The binder covers an open stretch of β-sheet on a nucleotidyltransferase from Betaproteobacteria, a surface of exposed tryptophans, smaller hydrophobic residues and scattered charges, with a strand available for backbone pairing. All structures and binding effects described here are computed, and nothing has been measured.

Target sequence: MSIRVECHSGHRGAKEPLAFWLGERRLAVHAVTDRWYAPEQRWFRVHADDGSMYVLRHDEASGTWEIAAYRRDA

Starting minibinder, 83 residues: QRLSPEEIDRYFGFIYRRVAREGFVPASEDAAIDLFLSRLAHEARTDPGLSRFYRALIPHLSAEDQRRLFRQFYRENKERLER

In silico complex, binder last:
Amino acid sequence: MSIRVECHSGHRGAKEPLAFWLGERRLAVHAVTDRWYAPEQRWFRVHADDGSMYVLRHDEASGTWEIAAYRRDA
Amino acid sequence: QRLSPEEIDRYFGFIYRRVAREGFVPASEDAAIDLFLSRLAHEARTDPGLSRFYRALIPHLSAEDQRRLFRQFYRENKERLER
Repeated sequence: MSIRVECHSGHRGAKEPLAFWLGERRLAVHAVTDRWYAPEQRWFRVHADDGSMYVLRHDEASGTWEIAAYRRDA
Repeated sequence: QRLSPEEIDRYFGFIYRRVAREGFVPASEDAAIDLFLSRLAHEARTDPGLSRFYRALIPHLSAEDQRRLFRQFYRENKERLER
């Protein structure tokens, strides 16, 4: 299920997450701690302002974002 | 050439344990498969062992076969890997 992500758009076409929503809860991205890519996908490991870590995936073909993994405790 | 079950287990385990060492829980089985495939490709660029594994396996499989293989690995090993 895709999630809403606020990103810095237009920076050389790269979209990096600034915030994302878990349900109605907005989580700000304190830091992007890792980045990697695959065909038509950009992956980000982020430290969110709730103290937790998340792995976000951006599917460039559909323009959608998903939470692919999370760290439960923070 | 053909990879042994031990080689397959070692390389998949390495990628999964990297995620698990940081406490990450995949959101779904499909997310786990996607994570493993993307991370393997990324790590294979700089790790000689993973590069050999990647080149011996991934280019010779369709996307469907790659997913089927990773799904089988995940299902057979998730309890052990998630400890």

A binder loop runs beside that strand, hydrogen bonding to the backbone of target Ala68 and Tyr70, while the binder's second helix lies across target Trp36 and Trp43. Each variant is made from the running best and compared with it.

We begin with F24L/S38W. Binder Phe24 nestles among target Arg45, Met53, Val55, Ala69, Tyr70 and Arg71, and binder Ser38 hydrogen bonds to target Trp36 while touching Trp43. The variant ranks far lower. It has no reliably modelled placement, so a poorly filled hollow at 24 and crowding at 38 are only guesses.

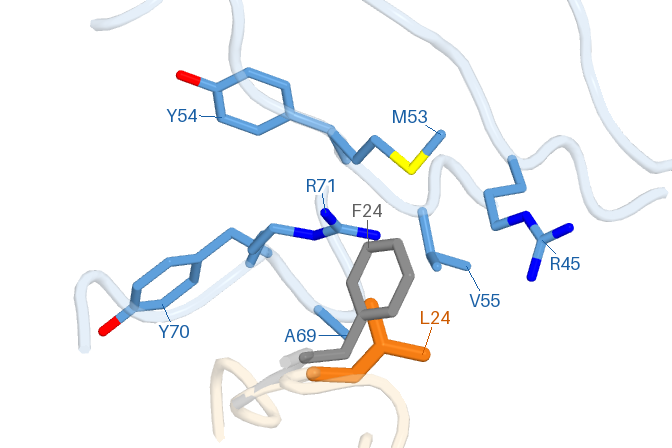
F24L, with the old side chain gray, the new one orange, and target residues including Met53, Val55 and Tyr70 blue. Dashes in these pictures mark polar contacts in a single prediction; the text counts only contacts that most of the models share.

F24S/L35V changes the same phenylalanine along with binder Leu35, which rests on target Trp36 and Trp43. This is predicted to weaken binding greatly. Again the placement is uncertain, but both changes remove hydrophobic surface that the interface probably needs.

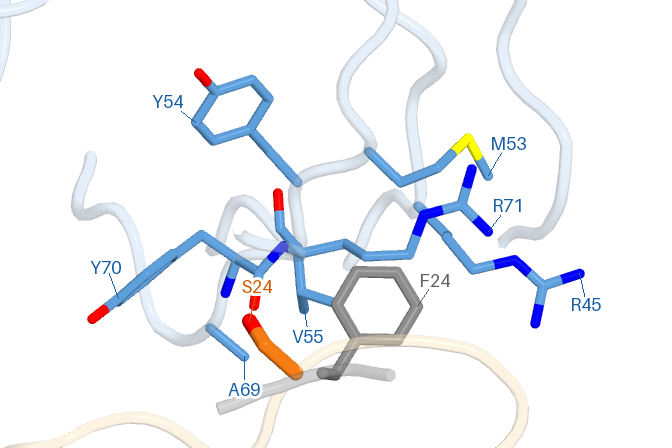
F24S, laid onto the earlier design's pose, near target Arg45, Met53, Val55 and Tyr70.

V25T/A27V alters the loop residues that pair with the strand, binder Val25 with target Tyr70 and binder Ala27 with target Ala68. The result is a far better predicted binder and becomes the running best. Backbone pairing survives, Val27 also reaches target Ile67 and Tyr70, and binder Glu22 gains a backbone hydrogen bond to target Arg71. Valine plausibly fills space that alanine leaves empty, and both new residues are β-branched, which suits an extended chain, though neither can be credited alone.

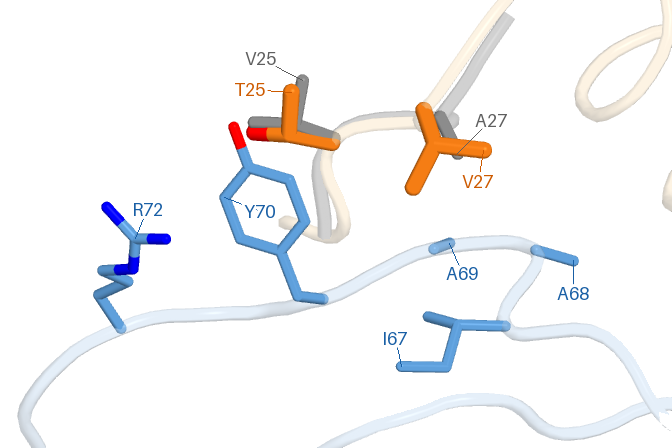
A27V and V25T beside target Ile67, Ala68, Ala69 and Tyr70.

In E22I/T25F, binder Glu22 starts out salt-bridged to target Arg45, and Thr25 lies against target Tyr70. The pair is predicted to diminish binding. Ile22 touches the arginine without balancing its charge, Phe25 keeps the backbone pairing, and binder His42 gains a hydrogen bond to the backbone of target Tyr37. The cost may lie in the lost salt bridge or the lost β-branching at 25.

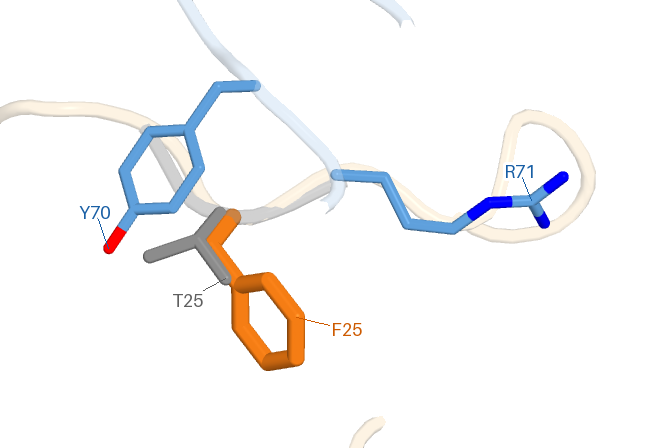
T25F with target Tyr70 and Arg71.

S38F/R39V moves to the second helix, where Ser38 meets target Trp36 and Trp43, and Arg39 lies on target Trp36 and forms a salt bridge with target Asp34. This variant is expected to be a much weaker binder. Phe38 spreads over target Trp36, Tyr37, Ala38 and Trp43, but Val39 makes no lasting contact. Binder Glu22 loses its polar links, binder Leu35 leaves target Trp36, and binder Arg21 approaches the like-charged target Arg45, suggesting that the whole binder is pushed off its seat.

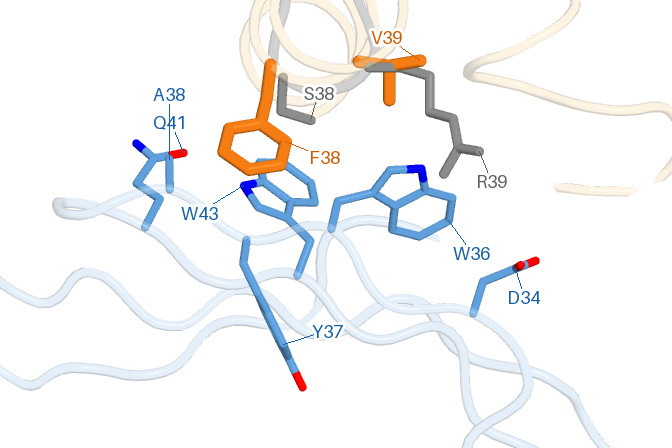
S38F and R39V with target residues including Asp34, Trp36 and Trp43.

T25Y/A41M replaces the threonine against target Tyr70 and an alanine that grazes target Ala38 and Pro39. It ranks lower. Tyr25 keeps the same contacts and Met41 settles against target Pro39, so the contacts do not explain the drop.

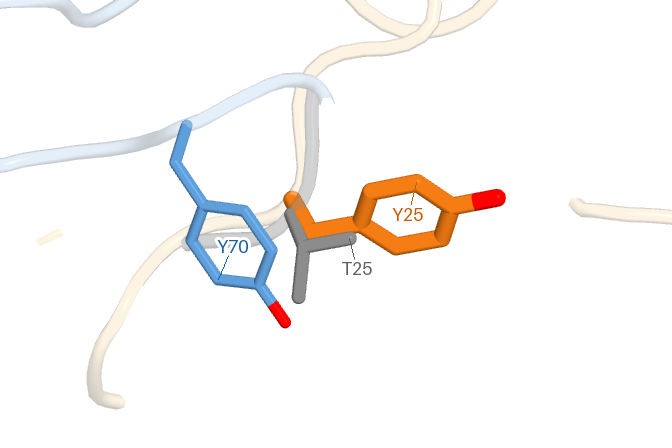
T25Y next to target Tyr70.

F24R/H42F changes Phe24, whose hollow in the running best also includes target Tyr54, and His42, which leans on target Trp36. Predicted binding weakens sharply. Phe42 adds target Tyr37, but Arg24 is left with target Arg71 and a backbone bond to Tyr70, and binder Glu22 loses its backbone hydrogen bond. A positive side chain is probably ill suited to a hydrophobic hollow flanked by arginines.

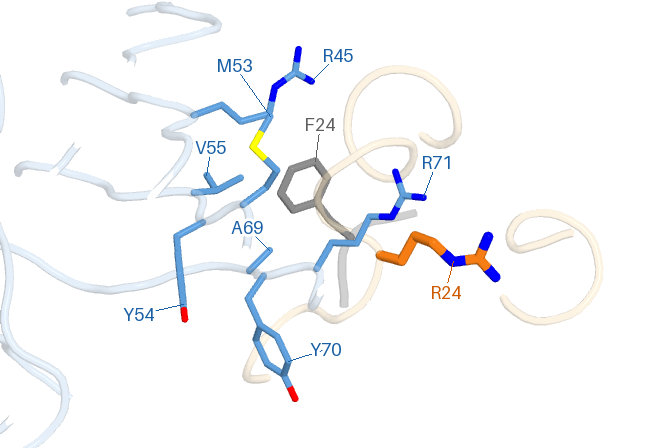
F24R among target residues including Arg45, Met53, Val55 and Arg71.

G23A/V27E involves a loop glycine that skims target Tyr70 and Arg71, and the valine against target Ile67, Ala68 and Tyr70. The variant is a far poorer predicted binder. Ala23 remains peripheral, while Glu27 keeps its backbone bond but loses target Tyr70. A carboxylate on this nonpolar patch is a likely penalty, and the loop may also need glycine's flexibility.

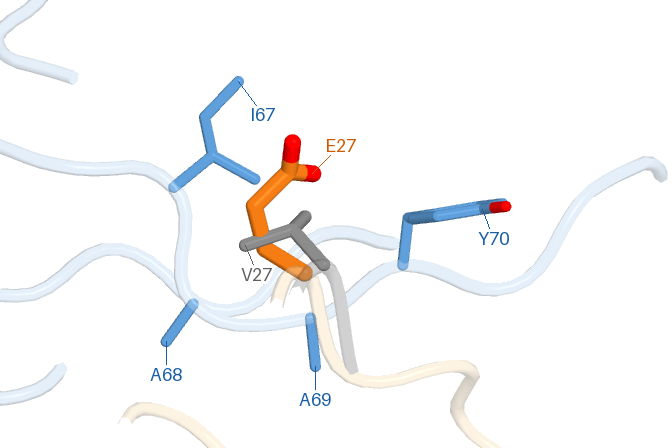
V27E with target Ile67, Ala68, Ala69 and Tyr70.

With T25M/V27I, both binder residues paired to target Tyr70 and Ala68 grow larger. This is expected to give a weaker binder. The backbone bonds persist, but Ile27 no longer touches target Tyr70. Perhaps valine is already the best fit, or flexible methionine holds the loop less well than threonine.

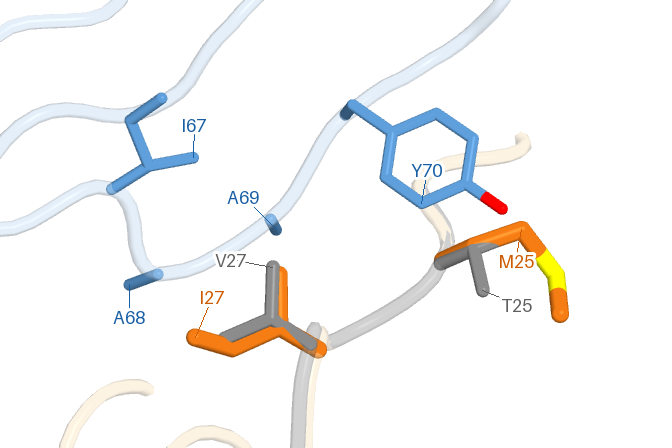
V27I and T25M along target Ile67 to Tyr70.

E22V/T25W exchanges the glutamate paired with target Arg45 and the threonine beside target Tyr70. Together they are predicted to weaken binding. Val22 touches target Trp36 and Arg45, Trp25 keeps the pairing, and binder Ser38 gains a hydrogen bond to target Trp43. However, the salt bridge is gone and Phe24 withdraws from target Arg45, Met53 and Tyr54, which likely outweighs the gains.

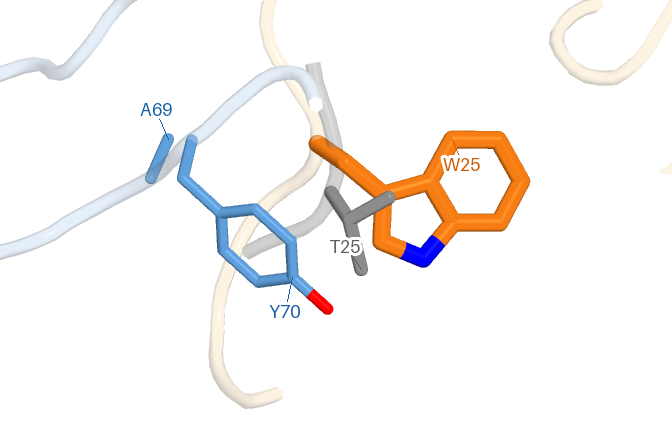
T25W beside target Ala69 and Tyr70.

F24M/P26E replaces the ring in the hollow and a proline that only brushes target Ala68 and Ala69. The variant ranks lower. Glu26 stays marginal, and Met24 retains much of the hollow but misses target Arg45 and Val55. Methionine seems only a partial substitute for a broad, flat ring.

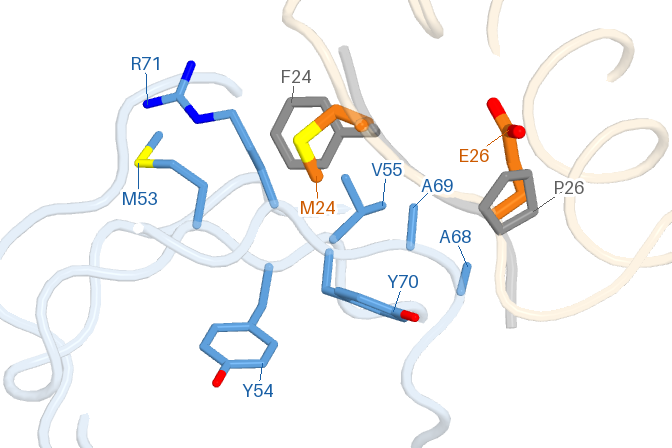
F24M and P26E with target residues including Met53, Val55, Ala68 and Ala69.

P59R/E79D falls in the binder's third and fourth helices, where neither residue has lasting contact with the target. It is predicted to boost binding, and both changes join the running best. The new residues also stay clear of the target, so contacts offer no explanation. Replacing a helical proline might steady the fold, but that is conjecture.

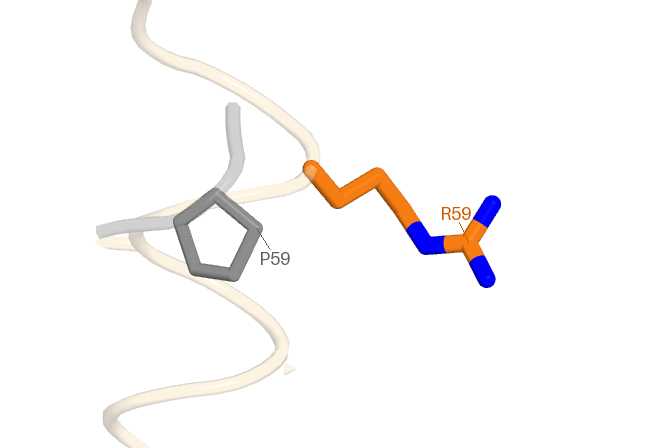
P59R, with no target residue close enough to be drawn.

E22D/D34Y changes two binder acids: Glu22, paired with target Arg45, and Asp34, which touches target Trp43 and pairs with target Arg57. Predicted binding is about the same, and the running best stands. Asp22 preserves the salt bridge and backbone bond, while Tyr34 lies against target Trp43 and Arg57, its packing possibly making up for the lost charge pair.

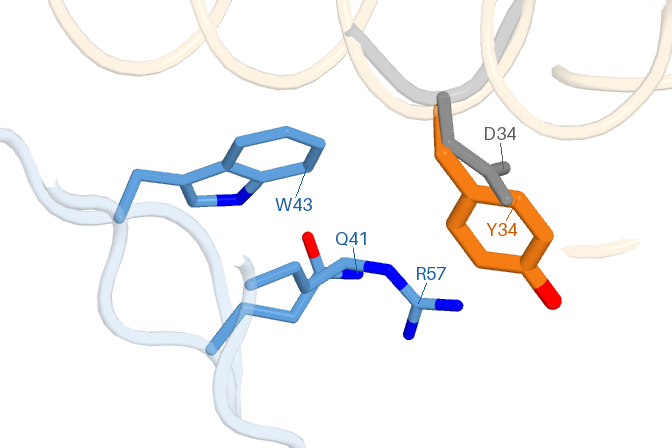
D34Y with target Gln41, Trp43 and Arg57.

E22A/R39A shortens the binder side chains salt-bridged to target Arg45 and target Asp34. This makes a poorer predicted binder. Ala22 keeps the backbone bond to target Arg71, and Ala39 scarcely reaches target Trp36. Losing the charge pairs probably matters, though their shares cannot be separated.

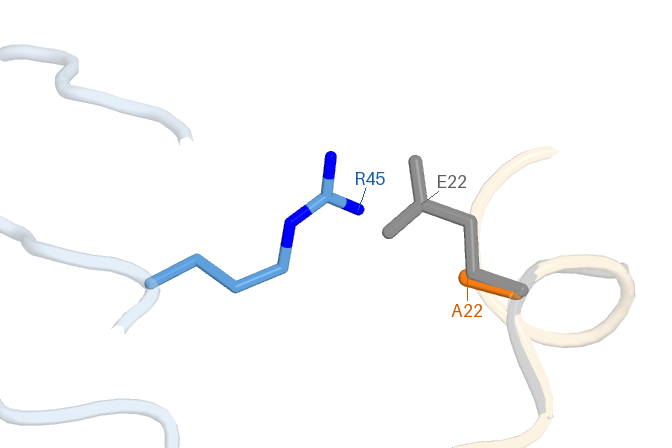
E22A near target Arg45.

S38N/Y54K alters the serine bonded to target Trp36 and the binder's own Tyr54, which just grazes target Pro39. The variant ranks far lower. Asn38 hydrogen bonds to target Trp43 instead and touches target Ala38 and Gln41. Lys54 makes no consistent contact, and binder Ala41 loses target Ala38. As with tryptophan and phenylalanine, a side chain larger than serine may not fit at 38.

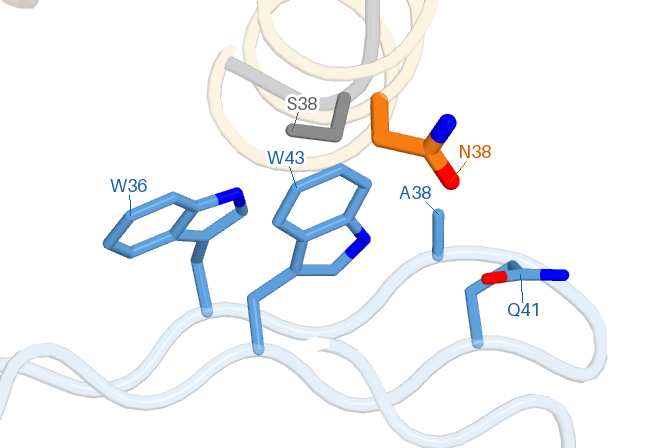
S38N among target Trp36, Ala38, Gln41 and Trp43.

A31L/D34E lengthens binder Ala31, which touches target Ala68, and binder Asp34, beside target Trp43 and Arg57. Expected binding is essentially unchanged, and neither change is kept. Both new residues retain the old contacts, and binder His42 adds target Tyr37, so these positions appear to have room to spare.

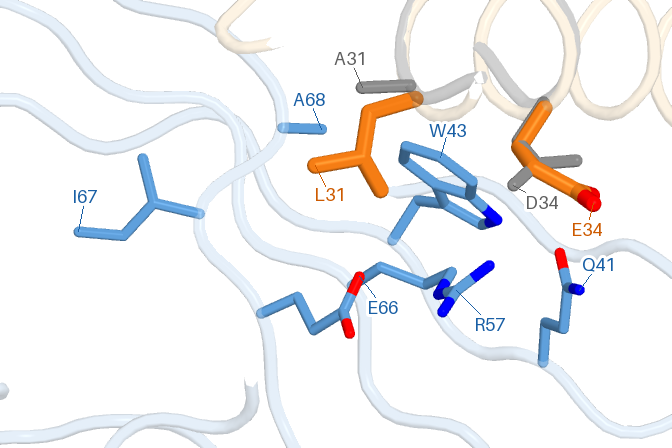
D34E and A31L with target residues including Trp43, Arg57 and Ala68.

The best design overall carries V25T/A27V/P59R/E79D. It ranks far higher than the start, and its interface is predicted with confidence.

Final sequence: QRLSPEEIDRYFGFIYRRVAREGFTPVSEDAAIDLFLSRLAHEARTDPGLSRFYRALIRHLSAEDQRRLFRQFYRENKDRLER

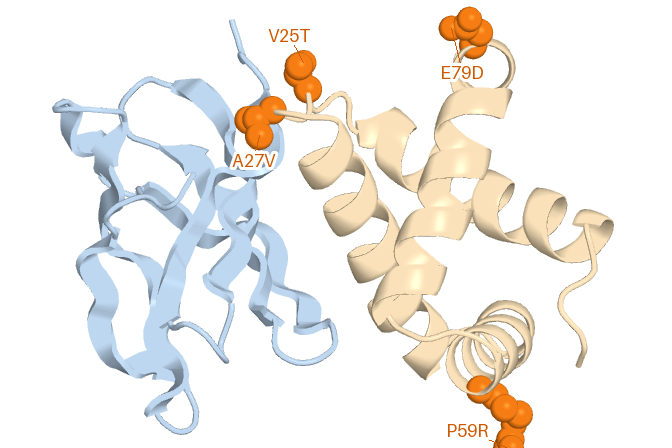
The whole final complex, with the target pale blue, the binder pale orange, and side chains that differ from the start as orange spheres.

The predictions favor a binder loop paired with the backbone of target Ala68 and Tyr70, with phenylalanine at 24 filling the neighboring hollow and compact β-branched residues, threonine and valine, at 25 and 27. Over target Trp36 and Trp43, they favor a helix with leucine at 35 and a small, hydrogen-bonding serine at 38. An acid at binder 22 and arginine at 39 complement target Arg45 and Asp34, while binder positions 31 and 34 tolerate larger residues. Because the changes come in pairs, each preference is an inference. On that evidence, avoid replacing the ring at 24, adding bulk at 25 or 38, enlarging or charging the valine at 27, and stripping the charges from 22 and 39.